An isoleucine on a strand, with a loop rich in charged residues close by, marks this site on a peptidase M23 domain-containing protein from Limnobacter. The binder is a nanobody of 112 residues, numbered sequentially along its chain and not by an antibody scheme. Every structure and binding effect described here is computed, not measured.

Target sequence: MDFNIEANSHVYSPVFGKVVRIAAPYKSDDRFKGLVIEGLGRYEGYQIKLFYVDPHKEIVGRTVKQGETIGTAQDLTIKYPSITNHVHFEITLNGEQIDPSRFLQEEALCKN

Starting nanobody: EVQLVESGGGLVQAGGSLRLSCVASGITEPSINMAWYRQPPGNERDWVATIFGSETYYADSVKGRFTVSRDNAKNTLYLQMNSLEPEDTATYYCWDDNYNIWGQGTLVTVSS

This is the structural model for those sequences.
């Protein structure tokens, strides 16, 4: 799922979790990166993958709070000049893909 | 078939140095995203360092002491380990994101 966002805007963790690795959206183009977050606490079993995020240098291997900044949105127009800039968001629960928009709506209702 | 083979482990005294190598075979292009992990005796596998393109990321416990690098002409990933401590004792594994494969590991033992 793609979320429109301006390049260099802050990106935030949707869960309490651990940033477990850098992600590569492309096998041959190293200009673009992402993150994988494994959920903790009530988010156990969740895995969050974000593409087109330049991660904060110190974030990998660390635990992050829900809503903590994890990096900045990258500029996709360097690869696709006419594209609307966005971050790509995927979420699984126990290995099964779930709808990111439904997840975000439910989290907004339970915001703490 | 893609294979990763680690080497360079051994017994070293605290304060010493070792250089680990991970040779990738069966690949057509160098992977953008590669990492070192380690498994201390009786413990889970922990992230150590990542190289993504030309960028590097380090776990807090090794930052300033370890350096990840690579030689794409030799399809080899390196881990230079300096100022070794007994807590660095582990089997060290190379990981490749493109193929999601691990090497067999190389044992590093740091004595006091």
């Amino acid at each position: 799922m793609d979320f429109n966002i301006e390049a260099n805007s802050h990106v935030y963790s949707p869960v309490f979790g651990k940033v477990v690795r850098i992600a590569a959206p492309y096998k041959s183009d190293d200009r673009f990166k992402g993150l994988v977050i494994e959920g903790l606490g009530r988010y156990e079993g969740y895995q969050i993958k974000l593409f087109y995020v330049d991660p904060h240098k110190e974030i990998v291997g660390r635990t992050v709070k829900q809503g903590e900044t994890i990096g900045t949105a990258q500029d996709l127009t360097i690869k696709y000049p006419s594209i609307t800039n966005h971050v790509h968001f995927e979420i699984t629960l126990n290995g099964e893909q779930i709808d990111p928009s439904r997840f975000l709506q439910e989290e907004a209702l339970c915001k703490n | 078939e893609v294979q990763l083979v680690e080497s360079g482990g051994g017994l070293v005294q605290a304060g010493g140095s070792l250089r680990l190598s991970c040779v990738a075979s069966g690949i057509t292009e160098p992977s953008i995203n590669m990492a070192w992990y380690r498994q201390p005796p009786g413990n889970e596998r922990d992230w150590v360092a990542t190289i993504f393109g030309s960028e590097t990321y380090y776990a807090d416990s090794v930052k300033g002491r370890f350096t990840v690098s690579r030689d794409n002409a030799k399809n080899t990933l390196y881990l230079q380990m300096n100022s070794l401590e007994p807590e660095d004792t582990a089997t060290y594994y190379c990981w490749d994101d493109n193929y999601n494969i691990w090497g067999q590991g190389t044992l590093v033992t740091v004595s006091s």

The isoleucine is the target's I22. In the starting model, the binder's T50, F52 and Y57 lie against it, and its N33 forms a hydrogen bond to the I22 backbone. The binder's I32 rests on the target loop from K27 to D30, while its E55 and D60 form salt bridges with the target's K33 and R62, respectively. Each trial mutates the working design, meaning the best binder so far.

Is T to I at position 50 expected to increase affinity for the target? No, a decrease is expected, so T50 stays. This CDR2 threonine sits against the target's I22, whereas isoleucine only grazes R21, I22 and V60. The binder's T56 and Y57 also lose their contacts with the target's K57. Although isoleucine looks a natural partner for a hydrophobic patch, its extra bulk may shift the neighbouring residues out of place.

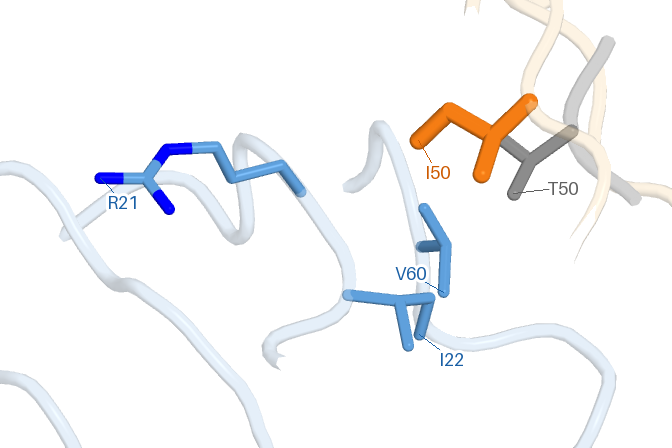
T to I at binder position 50, with the old side chain in gray, the new one in orange and the target's R21, I22 and V60 in blue. These views use one predicted model apiece and draw its polar contacts as dashes; the text counts only contacts that most of the models share.

What is the verdict on N to Q at position 33? Favourable: predicted binding improves, and Q33 enters the working design. This CDR1 residue keeps its hydrogen bond to the backbone of the target's I22 and now also nestles against that residue. The extra methylene seems to add contact without sacrificing the amide's bond, though the binder's W95 comes away from the target's R21.

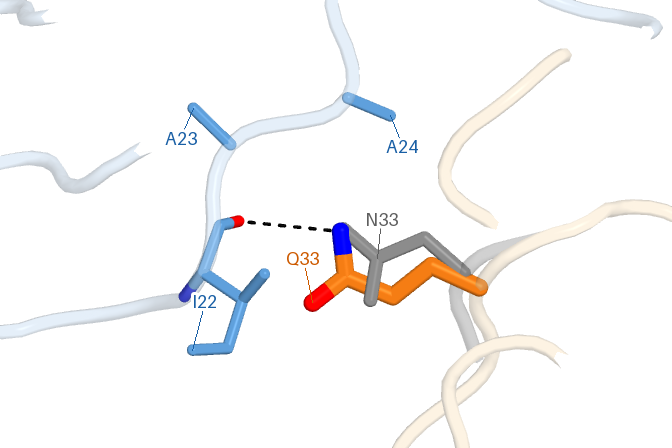
N to Q at position 33, beside the target's I22, A23 and A24.

Does G to A at position 53 make the nanobody bind better? No, predicted binding stays about the same, and G53 remains. In CDR2, glycine scarcely reaches the target's D30, while the alanine methyl rests on it. An added contact does not necessarily bring a benefit.

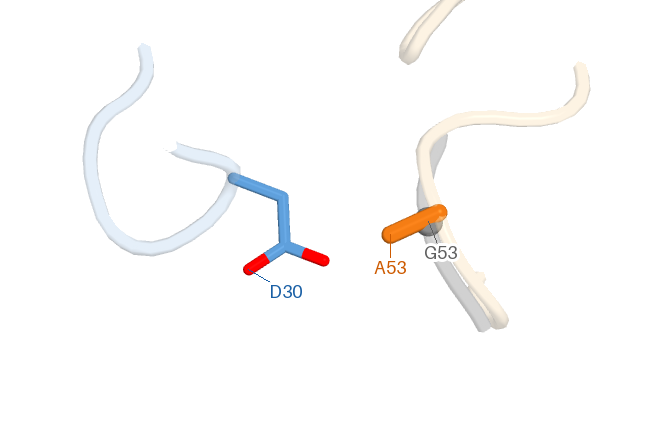
G to A at position 53, with the target's D30.

Does Q to G at position 33 lose or gain affinity relative to the working design? It is predicted to lose a great deal, so Q33 is kept. The variant cannot be placed reliably on the target, leaving no new contacts to inspect. Glycine has no side chain to bond with or lean on the target's I22, and it may also loosen CDR1.

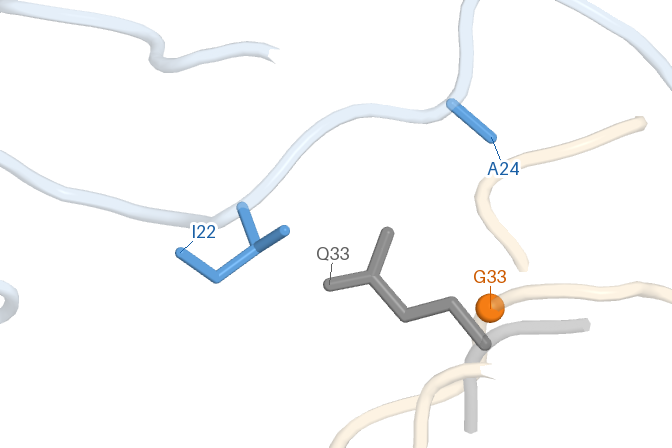
Q to G at position 33, near the target's I22 and A24.

What binding outcome is expected for I to V at position 32? It is likely improved, and V32 is carried forward. The shorter CDR1 side chain gives up the target's D29 but still meets K27, S28 and D30. In CDR3, the binder's N98 gains a hydrogen bond to the K27 backbone. Trimming one carbon plausibly lets the nanobody settle more comfortably against this loop.

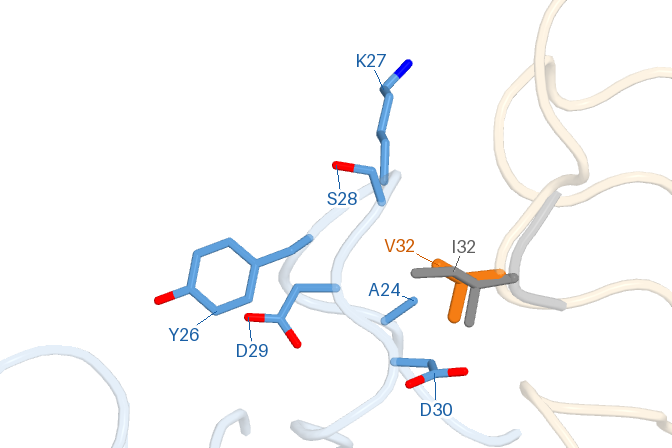
I to V at position 32, with the target's A24 and Y26 through D30.

If the bar is to match the working design, does F to L at position 52 clear it? No, its predicted binding falls far short, and F52 stays. The CDR2 phenylalanine spans the target's I22, A24, D30 and K33, but leucine reaches only A24 and D30. Both side chains are hydrophobic, which suggests that the ring's reach and flat shape matter.

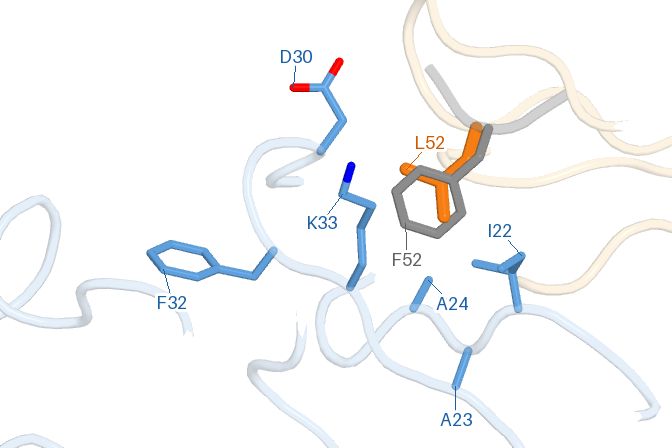
F to L at position 52, among the target's I22, A24, D30, F32 and K33.

Are V to W at position 32 and T to E at position 56 together expected to increase affinity? No, a large decrease is expected, and neither is kept. Beforehand, V32 lies on the target's K27, S28 and D30, and T56 in CDR2 has a backbone hydrogen bond to the target's K57. Afterwards, no convincing complex emerges. Tryptophan may be too large to fit against the loop, but its effect cannot be separated from that of the glutamate.

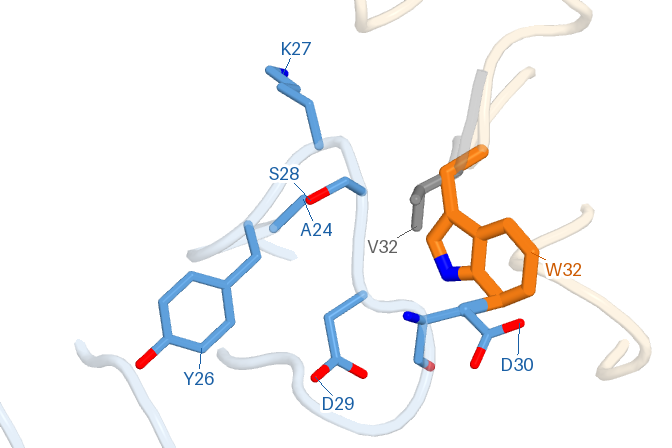
V to W at position 32, with the target's A24 and Y26 through D30.

What is the verdict on F to Y at position 52 combined with G to P at position 53? Strongly unfavourable, with much weaker predicted binding, so both are dropped. The model finds no dependable binding arrangement. Tyrosine adds a hydroxyl to a ring lying against the target's I22 and A24, and proline restricts the backbone next to the target's D30. Either mutation, or both, could be responsible.

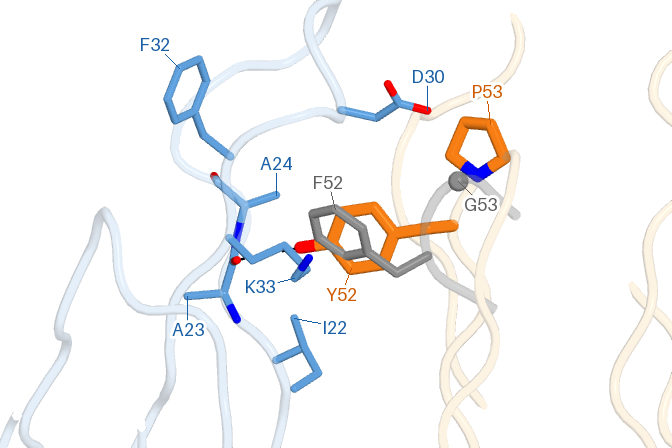
F to Y at position 52 and G to P at position 53, with the target's I22, A24, D30, F32 and K33.

Do V to P at position 32 and E to D at position 55 make the nanobody bind better? Yes, predicted binding goes up, and both join the working design. Proline keeps valine's contacts with the target's K27, S28 and D30. In CDR2, aspartate preserves the salt bridge to the target's K33, despite approaching the negative charge of its D54. The binder's F52 now also reaches the target's F32. Proline may steady CDR1, or the shorter acid may draw CDR2 closer, but neither mutation can be credited alone.

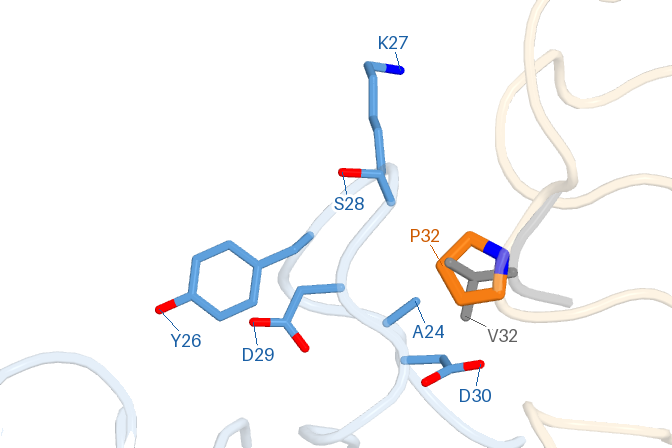
V to P at position 32, with the target's A24 and Y26 through D30.

Does N to D at position 98 lose or gain affinity? It loses affinity in the prediction, so N98 remains. Aspartate still touches the target's K27 but no longer bonds to its backbone. An acid beside a lysine sounds attractive, yet asparagine probably donates a hydrogen bond to a backbone carbonyl, which a carboxylate cannot do. Elsewhere, the target's E58 gains a salt bridge with the binder's K63 but also comes near the similarly charged D60 of the binder.

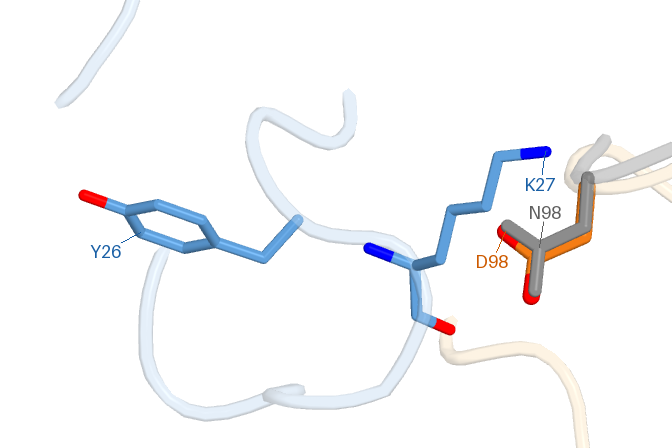
N to D at position 98, beside the target's Y26 and K27.

What outcome is expected for P to E at position 32? Binding is likely to be severely impaired, and P32 stays. Proline fits against the target's K27, S28 and D30, whereas the glutamate variant has no trustworthy placement. A longer, negative side chain may be both crowded and repelled by a loop carrying D29 and D30.

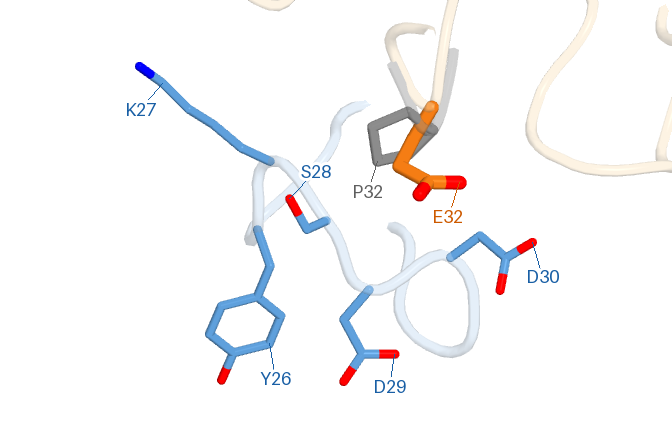
P to E at position 32, with the target loop from Y26 to D30.

Is F to N at position 52 at least as good as the working design? No, its computed binding is far weaker, and the mutation is discarded. Phenylalanine by now touches the target's I22, A24, D30, F32 and K33. With asparagine, the complex is too uncertain to describe. A small polar amide presumably cannot replace that broad nonpolar surface.

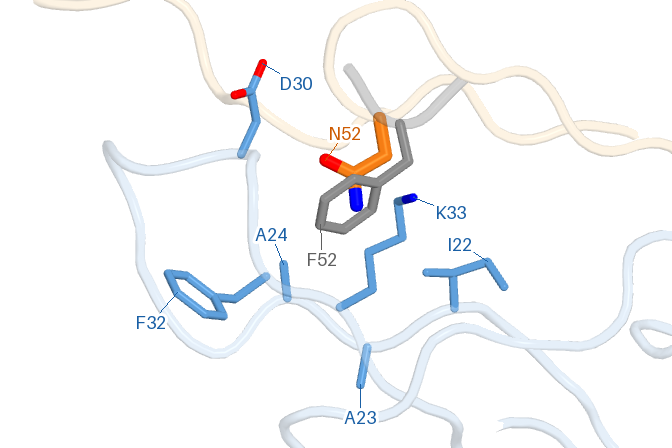
F to N at position 52, among the target's I22, A24, D30, F32 and K33.

Is Y to D at position 57 expected to increase affinity? No, a large decrease is expected, so Y57 is retained. This CDR2 tyrosine lies across the target's I22, K57 and V60. Aspartate keeps K57 and bonds to the backbone of the target's E58, but leaves both hydrophobic residues. Among other shifts, the binder's W47 parts from the target's G61, and the binder's K63 pairs with E58. The new polar contacts apparently cannot repay the lost nonpolar ones.

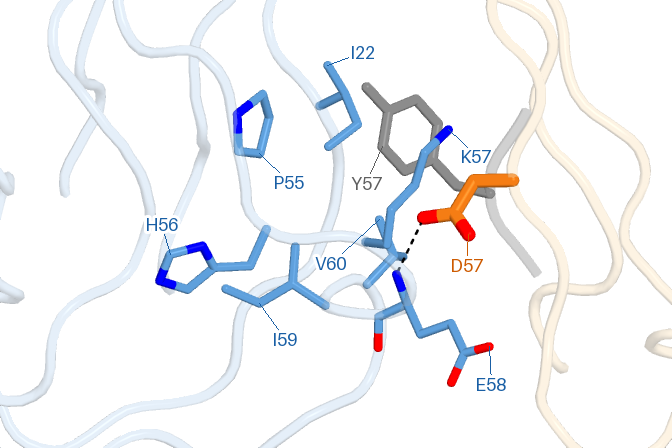
Y to D at position 57, with the target's I22, K57, E58 and V60.

What is the verdict on D to W at position 55? Very unfavourable, with far weaker modelled binding, and D55 stays. Tryptophan leans on the target's K33 but cannot form a salt bridge, and the binder's T56 loses its backbone hydrogen bond to the target's K57. These losses seem to outweigh any relief from removing a negative charge near the target's D54.

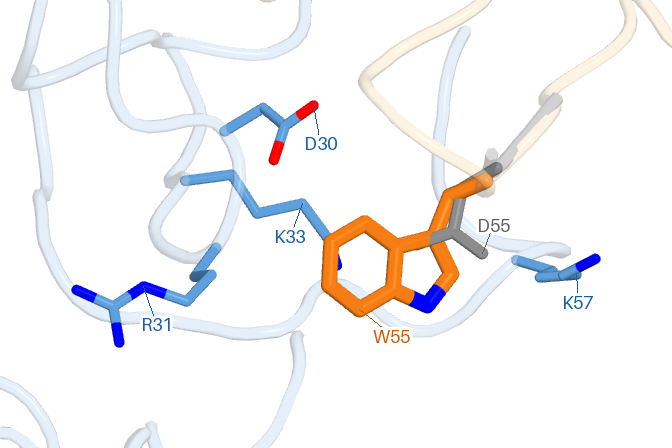
D to W at position 55, near the target's D30, R31, K33 and K57.

Does F to S at position 52 make the nanobody bind better? No, it is predicted to bind far worse, and F52 remains. No credible bound structure results. Serine is small and polar, so it would probably leave a gap where the ring joins the target's I22 to the loop around D30.

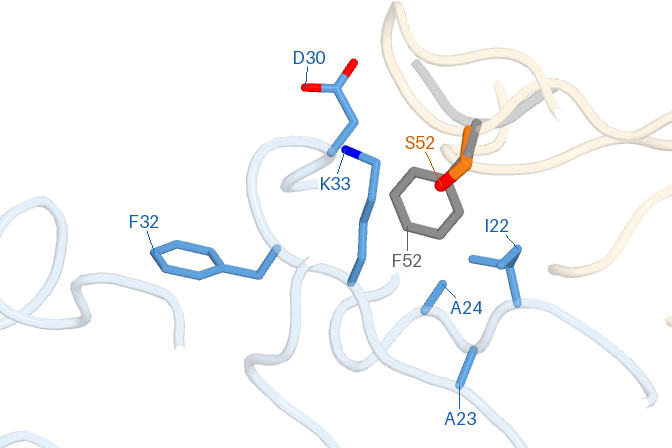
F to S at position 52, among the target's I22, A24, D30, F32 and K33.

With P32 and D55 now in the binder, does F to L at position 52 lose or gain affinity? It again loses predicted affinity, clearly though less drastically than before, and is not adopted. Leucine holds the target's A24, D30 and, this time, K33, but misses I22 and F32. The binder's T50 moves against I22, while its W47 loses the target's G61. The retained K33 contact and the help from T50 may soften the loss, suggesting that a mutation's cost depends on its surroundings.

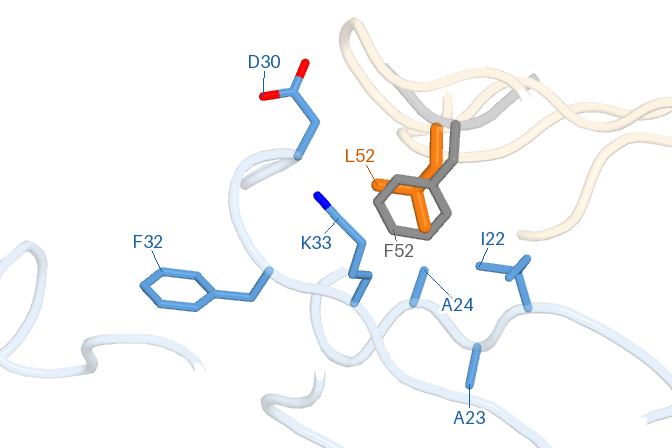
F to L at position 52, with the target's I22, A24, D30, F32 and K33.

What outcome is expected for N to E at position 98? Binding is likely impaired, so N98 is kept. Glutamate stays against the target's K27 without the hydrogen bond to its backbone, and the binder's P32 slips off the target's S28. Acids of both lengths lose the same bond, which supports the idea that this position needs a donor.

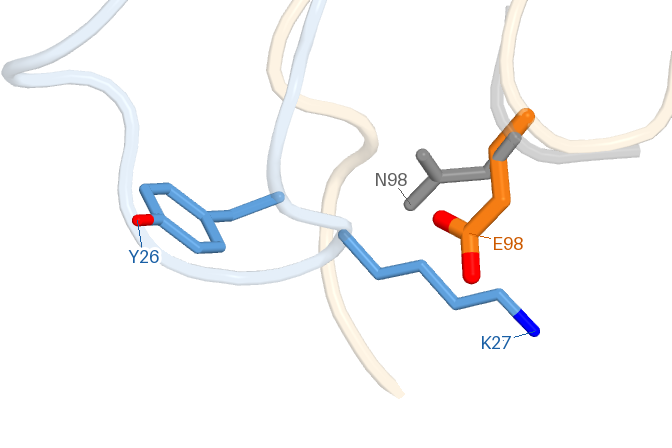
N to E at position 98, beside the target's Y26 and K27.

Does Y to L at position 57 meet the standard of the working design? No, its predicted binding falls short, and Y57 stays. Leucine keeps the target's I22 but loses K57 and V60. The binder's T56 also loses its bond to K57, and its W47 leaves the target's G61, although its K63 gains a salt bridge to the target's E58. Leucine costs less than aspartate, perhaps because it still covers I22, but it seems too short to span the patch.

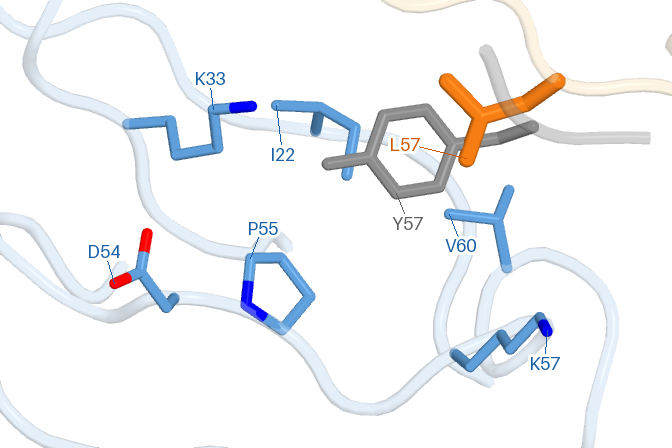
Y to L at position 57, with the target's I22, K33, D54, P55, K57 and V60.

The best design overall carries I to P at position 32, reached by way of valine, N to Q at position 33 and E to D at position 55. It is predicted to bind far better than the starting nanobody, and its interface is modelled with confidence.

Final nanobody: EVQLVESGGGLVQAGGSLRLSCVASGITEPSPQMAWYRQPPGNERDWVATIFGSDTYYADSVKGRFTVSRDNAKNTLYLQMNSLEPEDTATYYCWDDNYNIWGQGTLVTVSS

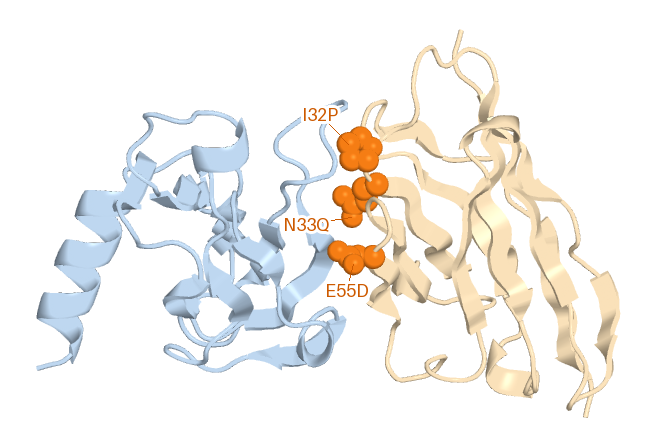
The whole final complex, with the target in pale blue, the binder in pale orange and the side chains that differ from the start as orange spheres.

The predictions favour a binder that surrounds the target's I22 with aromatic rings and an amide. The binder's F52 links that isoleucine to the neighbouring loop, its Y57 extends the cover to the target's K57 and V60, and its Q33 both touches I22 and bonds to its backbone. Against the target loop from K27 to D30, they favour a compact nonpolar residue at binder position 32, proline or valine, and a hydrogen bond donor such as asparagine at 98. An acid at binder position 55 suits the target's K33. In the framework, W47 rests on the target's V60 and G61 and D60 pairs with its R62, though no trial tests either position.

The mutations to avoid, on these predictions, are smaller or polar replacements for the rings at binder positions 52 and 57, glycine at 33, glutamate at 32, either acid at 98, isoleucine at 50 and tryptophan at 55. Tryptophan at 32 with glutamate at 56, and tyrosine at 52 with proline at 53, are disfavoured as pairs, with their separate effects unknown.